Scientist: The target is a short chain dehydrogenase from Gammaproteobacteria: MPANGRIIVIGSVNGDRVPFPGGSAYAMTKSALLGMVRGLARDFGSRGITVNLVQPGPTNTDMNPADGPMSGLMHGVMAIGRHATADEVAGLVSYLASPDAAIVTGAVHTIDGGFAA

The starting binder is a nanobody: QVQLVESGGGLVQPGGSLRLSCAASGFTVSDYAMAWFRQAPGKEREGVSWLAARGGITTYVDSVKDRFTISRHNANNTVYLQMNMLKPEDTAIYYCAAISGNPIVTPDDLYDYWGQGTQVTVSS

Structure prediction before any mutation:
Amino acid sequence: MPANGRIIVIGSVNGDRVPFPGGSAYAMTKSALLGMVRGLARDFGSRGITVNLVQPGPTNTDMNPADGPMSGLMHGVMAIGRHATADEVAGLVSYLASPDAAIVTGAVHTIDGGFAA
Amino acid sequence: QVQLVESGGGLVQPGGSLRLSCAASGFTVSDYAMAWFRQAPGKEREGVSWLAARGGITTYVDSVKDRFTISRHNANNTVYLQMNMLKPEDTAIYYCAAISGNPIVTPDDLYDYWGQGTQVTVSS
């Protein structure tokens, strides 16, 4: 087994909240990741491999630009009413990959500006 | 048939830059998490940078942070590794790898596809 002890999965806040119509299939697939990550954490724990789910909300990327057509509606449901930057989400992933996160496993890490709150 | 082909390696002086390319065929790069690994002589293969499927979420091993940038260009189905401020310790064979679905970081033996590797040598 390689010494690399991390599995980090990117999901979506839409696994927890679907505030607009038309998202049921996407929400189902993202919600399934919660159970998967918990199960894999049990399976890999004895090998020192941590398994975590990162759930971003609206994030300023090419697929979901901060000035896109849905931005006002998205910001309206958020506690911090703006898109996250890709670097903000990457910071959480970097922490989870770091030695300091060695006991963090089987957990859901929401980074969504309060979208799902 | 899936194929990953790396290019852009070579000899460069310390402080120099290189851009590695990983051209993919047989799948759409945006549907896969993509990663760069490297293996120096006599050392185990190590992850260098990771790019999530869909979107622009990336992460890096600490030794290359702020010097290396992974990116994806969907129009030519290619992933890049821009390497700046190169050091002798960056000398290695660099491999591109792909895994389908939602992981961004995973142990190296779980990747579905690997390229053949491209040599990067940083020497005066």
């Amino acid at each position: 087994m390689p010494a690399n002890g991390r599995i980090i999965v990117i999901g979506s806040v839409n696994g927890d909240r679907v505030p607009f119509p038309g998202g049921s299939a996407y929400a189902m697939t993202k919600s399934a990741l919660l159970g998967m990550v918990r199960g894999l954490a049990r399976d890999f724990g004895s090998r020192g491999i941590t398994v975590n789910l990162v759930q971003p909300g609206p994030t300023n990327t090419d697929m979901n630009p901060a000035d896109g057509p849905m931005s006002g509606l998205m910001h309206g449901v958020m506690a911090i009413g703006r898109h996250a930057t890709a670097d903000e989400v990457a910071g959480l992933v970097s922490y989870l990959a770091s030695p300091d996160a060695a006991i963090v496993t089987g957990a859901v890490h929401t980074i969504d500006g309060g979208f799902a709150a | 048939q899936v194929q990953l082909v790396e290019s852009g390696g070579g000899l460069v002086q310390p402080g120099g830059s290189l851009r590695l390319s990983c051209a993919a065929s047989g799948f759409t790069v945006s549907d896969y998490a993509m990663a760069w690994f490297r293996q120096a002589p006599g050392k185990e293969r190590e992850g260098v940078s990771w790019l999530a499927a869909r979107g622009g979420i990336t992460t890096y091993v600490d030794s290359v942070k702020d010097r290396f940038t992974i990116s994806r260009h969907n129009a030519n189905n290619t992933v890049y590794l821009q390497m700046n401020m190169l050091k002798p310790e960056d000398t290695a064979i660099y491999y591109c790898a792909a895994i389908s679905g939602n992981p961004i970081v995973t142990p190296d033996d779980l990747y579905d596809y690997w390229g053949q590797g491209t040599q990067v040598t940083v020497s005066s």

How does it sit?

Colleague: All structures and binding effects here are computed, not measured. Numbering runs sequentially along each chain, with no antibody scheme. CDR3 lies along a target strand: binder Asn102 makes a backbone hydrogen bond with target Ile10, and binder Ile104 and Val105 do so with target Ile8. Binder Pro107 rests against target Ile7 and Ile49. In CDR2, Ile57 and Thr59 cover a target helix at Ala86, Val89 and Val93, while Arg54 meets target Met63. Framework Lys65 hydrogen-bonds to target Ser94.

Scientist: Each round changes the incumbent, the best binder so far. What do the replacements G56L and D108Y do?

Colleague: Predicted affinity is about the same. Tyr108 in CDR3 gains a backbone hydrogen bond and contact with target Asn4, where aspartate had no lasting partner. Leu56 in CDR2 only grazes target Ala86, much as glycine did. The starting design stays.

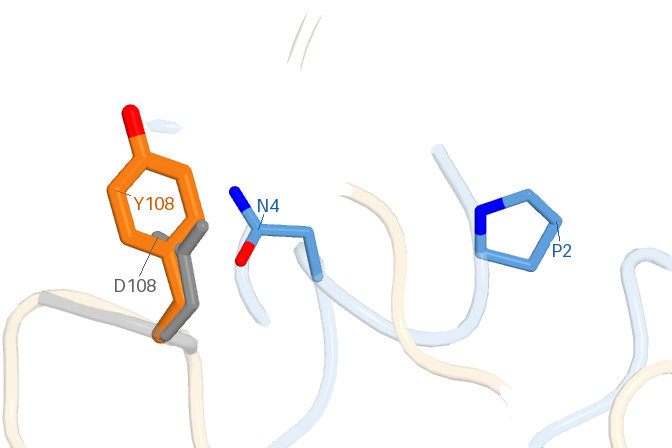
D108Y near target Pro2 and Asn4, with the old side chain gray, the new one orange and target residues blue. Only one of the repeated predictions is pictured each time, with dashes for its possible hydrogen bonds; the text goes by what most predictions agree on, which may be fewer bonds.

Scientist: What about G56L with N102D, P107A and D109Y?

Colleague: That set is predicted to impair binding. Asp102 loses the backbone bond to target Ile10, and the small Ala107 gives up proline's contacts with target Ile7 and Ile49. Tyr109 reaches that Ile49, but the pose shifts and binder Ile104 loses side-chain contact with the strand. Looser strand pairing may be the cost, though no single replacement can be blamed.

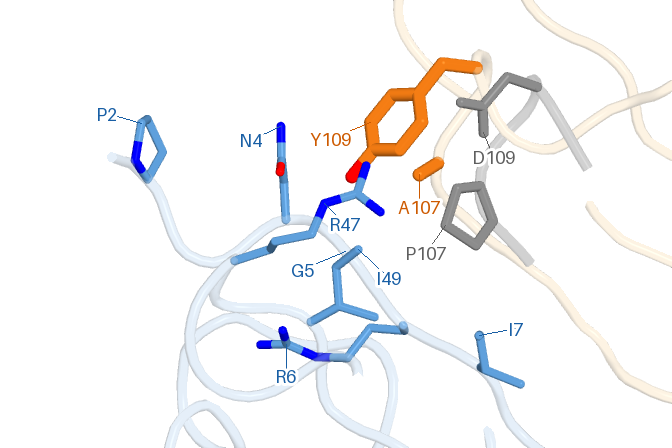
P107A and D109Y near target Arg6, Ile7, Arg47 and Ile49.

Scientist: And V105I alone?

Colleague: Predicted affinity rises, making this the incumbent. Like valine, Ile105 lies against target Ile8 and bonds to its backbone, while binder Ile104 loses touch with target Val93. Both side chains are beta-branched and suit a strand. The extra carbon may fill space better, but the contacts show no clear cause.

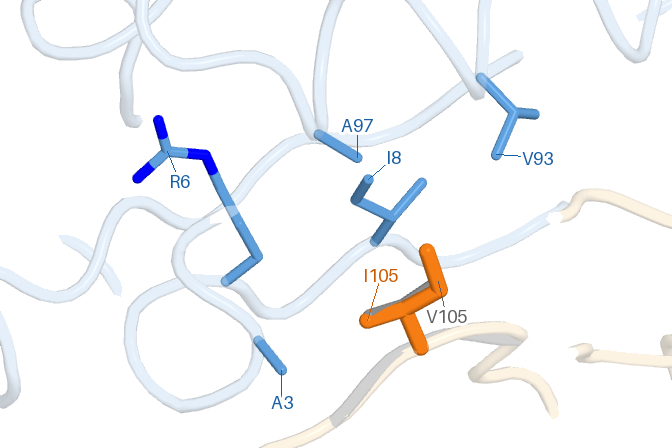
V105I among target Ala3, Arg6, Ile8 and Val93.

Scientist: Next come T58S, P107G, D108N and L110P.

Colleague: Computed binding goes down sharply, and the complex cannot be placed reliably. In the incumbent, Pro107 touches target Asn4 and Ile7, and Asp108 bonds to that asparagine. Binder Thr58 skims target Ala90, and Leu110 skims target Ile7 and Phe44. Removing one proline and adding another could reshape CDR3, but that is inference.

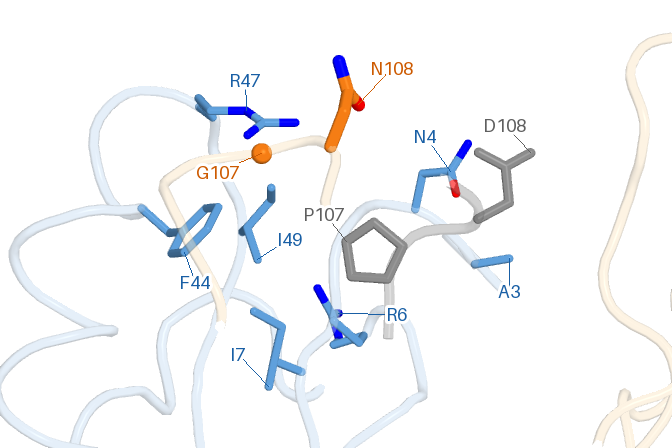
P107G and D108N laid onto the earlier pose, near target Asn4, Ile7 and Ile49.

Scientist: How about A52P, I104V, I105V and D108L?

Colleague: This variant comes out far behind in the prediction, again without a trustworthy pose. It shortens both isoleucines that pair with target Ile8, makes position 108 nonpolar beside target Asn4, and puts proline into CDR2 near target Ile10. Any of these could contribute, and the incumbent stays.

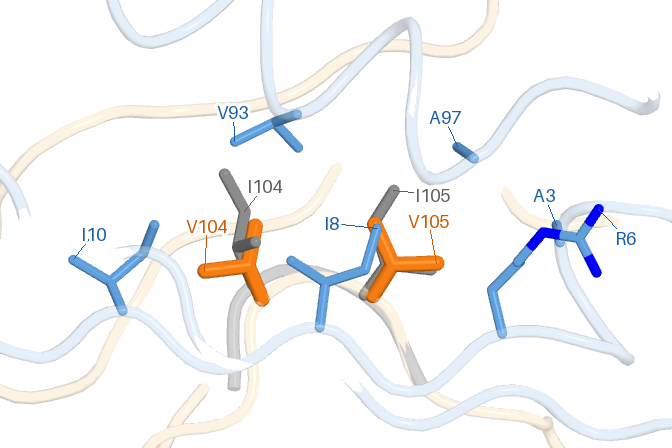
I105V and I104V near target Ile8, Ile10 and Val93.

Scientist: What happens with P103V and D109E?

Colleague: The pair is predicted to improve binding, and both are carried forward. Val103 brushes target Ile8 and Val9 as proline did, Glu109 keeps aspartate's salt bridge to target Arg47, and binder Ile104 regains target Val93. Valine favors an extended backbone and has the amide hydrogen proline lacks, which may suit strand pairing. This round alone cannot assign the credit.

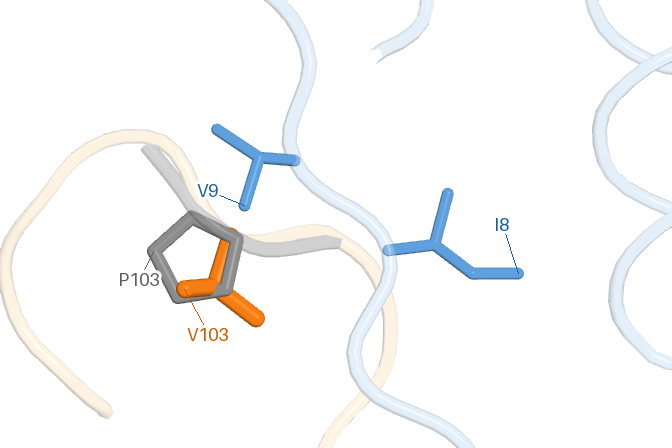
P103V beside target Ile8 and Val9.

Scientist: Then L110W?

Colleague: Predicted affinity falls. Where leucine only skimmed target Ile7 and Phe44, tryptophan presses against both and reaches target Leu40. However, binder Ile105 loses contact with target Ala3. The bulky double ring may nudge the loop out of its preferred position, so Leu110 stays.

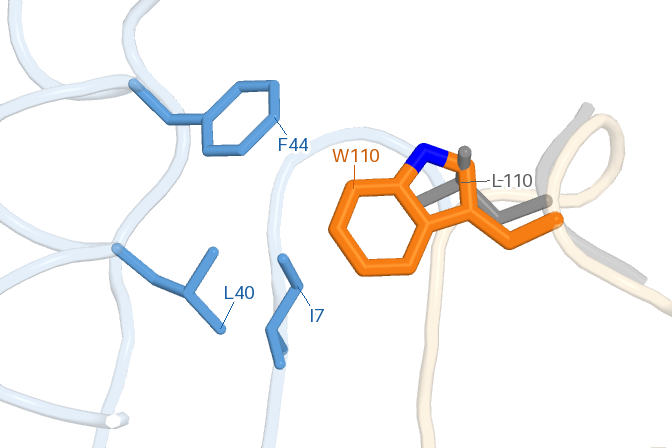
L110W against target Ile7, Leu40 and Phe44.

Scientist: What does I57L do in CDR2?

Colleague: Computed binding is essentially unchanged. Leucine keeps target Val89 and trades target Ala86 for Ile10 and Ala90, while binder Ile104 slips off target Val93. This nonpolar patch seems to accept either shape. The incumbent keeps isoleucine.

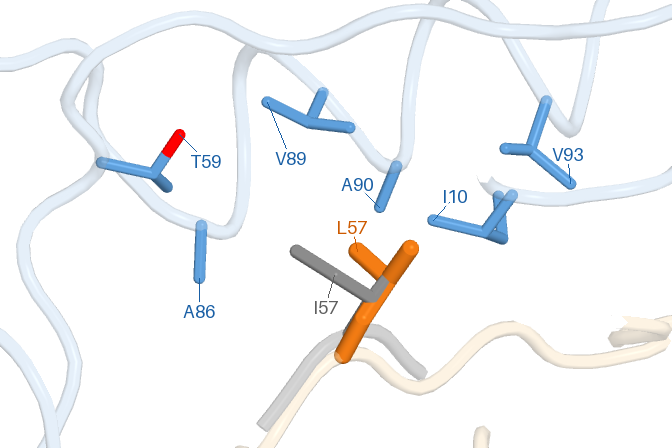
I57L among target Ile10, Ala86, Val89 and Ala90.

Scientist: And T59I together with E109T?

Colleague: They come out about level in the prediction. Ile59 adds target Met1 and Ala90 to threonine's contact with target Val93, but Thr109 loses the salt bridge to target Arg47. A gain may cancel a loss, or neither may matter much. Neither is kept.

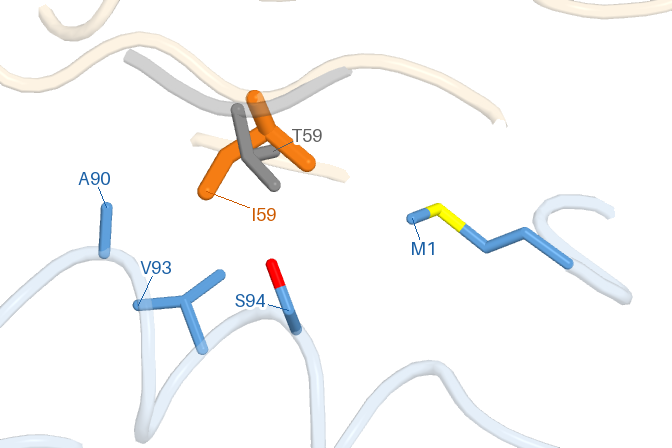
T59I near target Met1, Ala90 and Val93.

Scientist: Suppose position 109 goes back, with E109D?

Colleague: Predicted affinity holds steady, and Glu109 stays. Either acid forms the salt bridge with target Arg47, so length seems unimportant. That points to P103V as the likely source of the earlier paired gain.

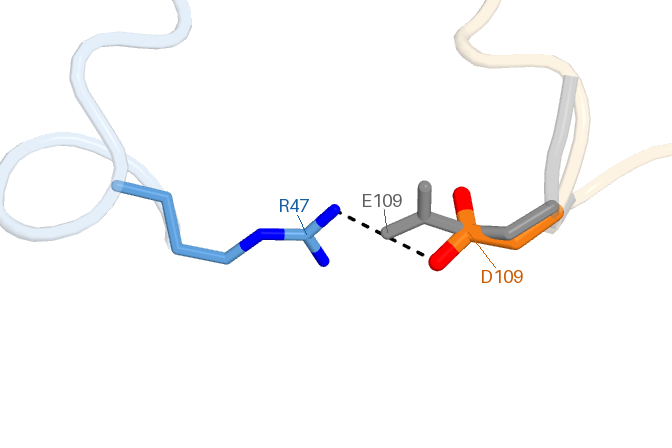
E109D facing target Arg47.

Scientist: What about T59Y?

Colleague: It makes no real difference to computed binding. Tyrosine extends along the target helix from Val93, which threonine already touches, to Ser94 and Ala97. Covering more of this surface apparently earns little, and the incumbent is unchanged.

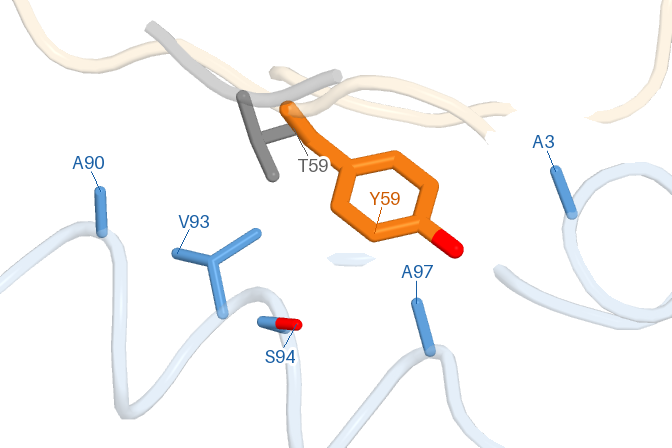
T59Y along target Val93, Ser94 and Ala97.

Scientist: And L110F?

Colleague: Predicted affinity is much as before. Phenylalanine settles against target Phe44, which leucine only grazed. A single ring seems to fit where tryptophan was costly, but it offers no advantage and is not kept.

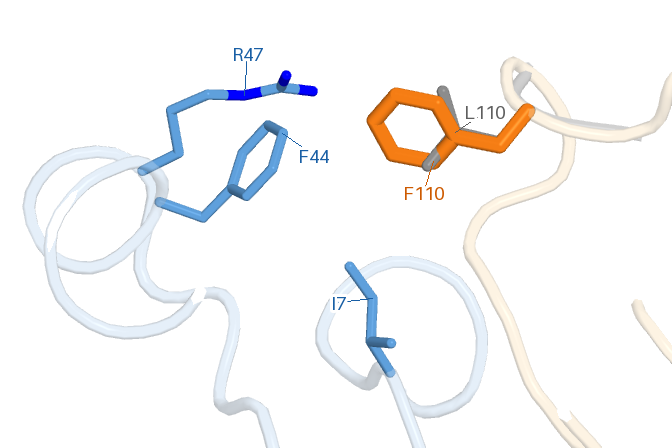
L110F near target Ile7, Phe44 and Arg47.

Scientist: The next round has I57A and T106R.

Colleague: Predicted affinity is far lower. Ala57 gives up isoleucine's hold on target Ala86 and Val89. Arg106 bonds to the backbone of target Arg6, which threonine only brushed, but the pose shifts and binder Ile104 loses target Ile10. Stripping a hydrophobic anchor could be responsible, as could placing one arginine beside another. The incumbent stands.

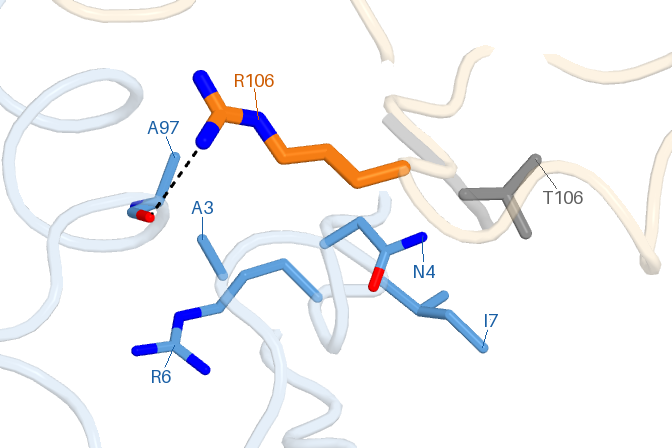
T106R near target Asn4, Arg6 and Ile7.

Scientist: What does P107N do?

Colleague: It comes out ahead in the prediction and becomes the incumbent. Proline lay against target Asn4, Ile7 and Ile49, whereas asparagine hydrogen-bonds to the backbone of target Arg6. Elsewhere, binder Ile57 gains target Ala90 and Val93, and binder Asn102 replaces Ile104 against target Ile10. A polar group may suit this exposed stretch of backbone. Merely removing proline may not suffice, since alanine and glycine both appeared in losing combinations.

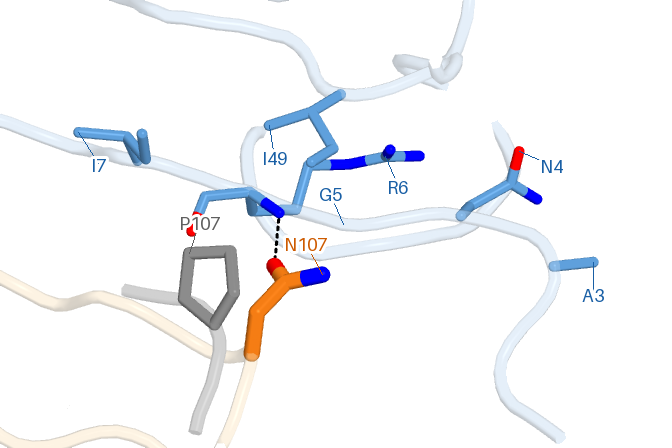
P107N near target Asn4, Arg6, Ile7 and Ile49.

Scientist: Now V29F, R54E, T59N and I105V together?

Colleague: Computed binding goes up, and all four are carried forward. Position 29 in CDR1 stays clear of the target, Glu54 drops arginine's contact with target Met63, and Asn59 only brushes the helix where threonine rested on target Val93. Val105 lies against target Ile7, as isoleucine does by this stage. These contacts don't explain the gain, but isoleucine at 105 is evidently dispensable in this setting.

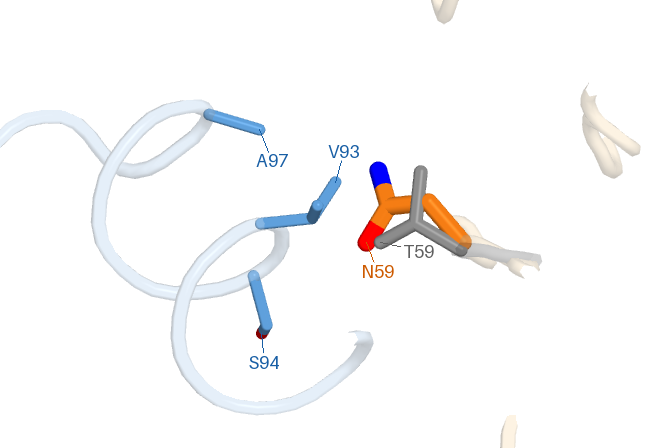
T59N beside target Val93, Ser94 and Ala97.

Scientist: How do T58D and N102K fare?

Colleague: They come out behind in the prediction. Lys102 preserves asparagine's backbone bond and contact with target Ile10. Asp58, replacing a threonine that skimmed target Ala90, brings a negative charge close to target Asp87. Repulsion is a plausible cause, though the lysine may contribute. Neither is kept.

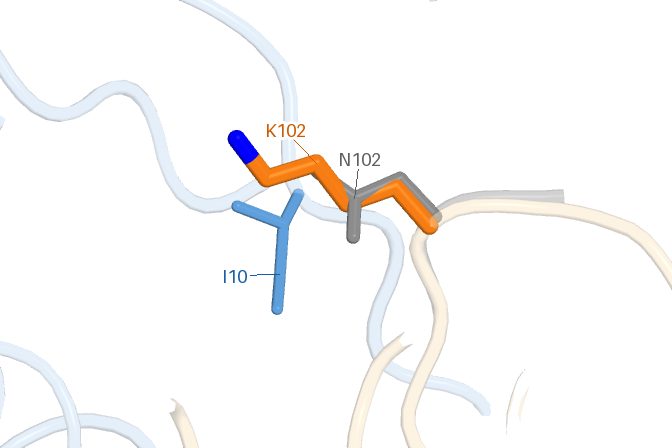
N102K beside target Ile10.

Scientist: And L110Y?

Colleague: Computed binding hardly moves. Tyrosine keeps leucine's contact with target Phe44, trades target Ile7 for Ile49, and hydrogen-bonds to target Arg47. Meanwhile binder Asn107 loses its bond to target Arg6, which may offset the new one. Leu110 remains.

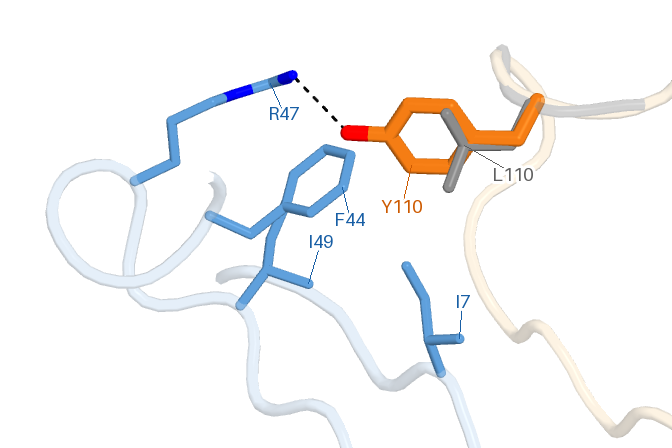
L110Y among target Ile7, Phe44, Arg47 and Ile49.

Scientist: Which design is best overall?

Colleague: The one carrying V29F, R54E, T59N, P103V, P107N and D109E, with position 105 back at valine. Its predicted affinity is far higher than the starting design's, and its modelled interface is confident. The sequence is: QVQLVESGGGLVQPGGSLRLSCAASGFTFSDYAMAWFRQAPGKEREGVSWLAAEGGITNYVDSVKDRFTISRHNANNTVYLQMNMLKPEDTAIYYCAAISGNVIVTNDELYDYWGQGTQVTVSS

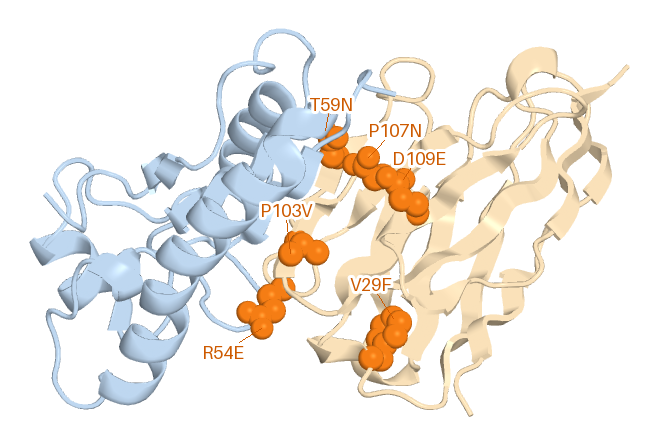
The final complex, with the target pale blue, the binder pale orange and side chains that differ from the start as orange spheres.

Scientist: So what does this target want from a binder?

Colleague: The predictions favor a CDR3 that pairs along the target strand, with backbone bonds from binder Asn102 to target Ile10, Ile104 to target Ile8, and Thr106 to target Arg6. Beta-branched, nonpolar side chains suit binder positions 103 to 105, against target Val9, Val93 and Ile7. Asparagine is favored at 107, where it bonds to the backbone of target Asn4 and Arg6.

Around that core, they favor isoleucine or leucine at binder position 57 over the target helix, and leucine or a single aromatic ring at 110 against target Phe44. Either acid at 109 pairs with target Arg47, although that bridge may not be essential. Extra bulk at 59 brings no clear benefit.

They disfavor tryptophan at 110. Less certainly, because these came in combinations, they argue against alanine at 57, an acid at 58 near target Asp87, charged residues at 102, arginine at 106, and glycine or alanine at 107. Added contact alone often leaves predicted affinity unchanged, so preserving the strand pairing appears to matter more.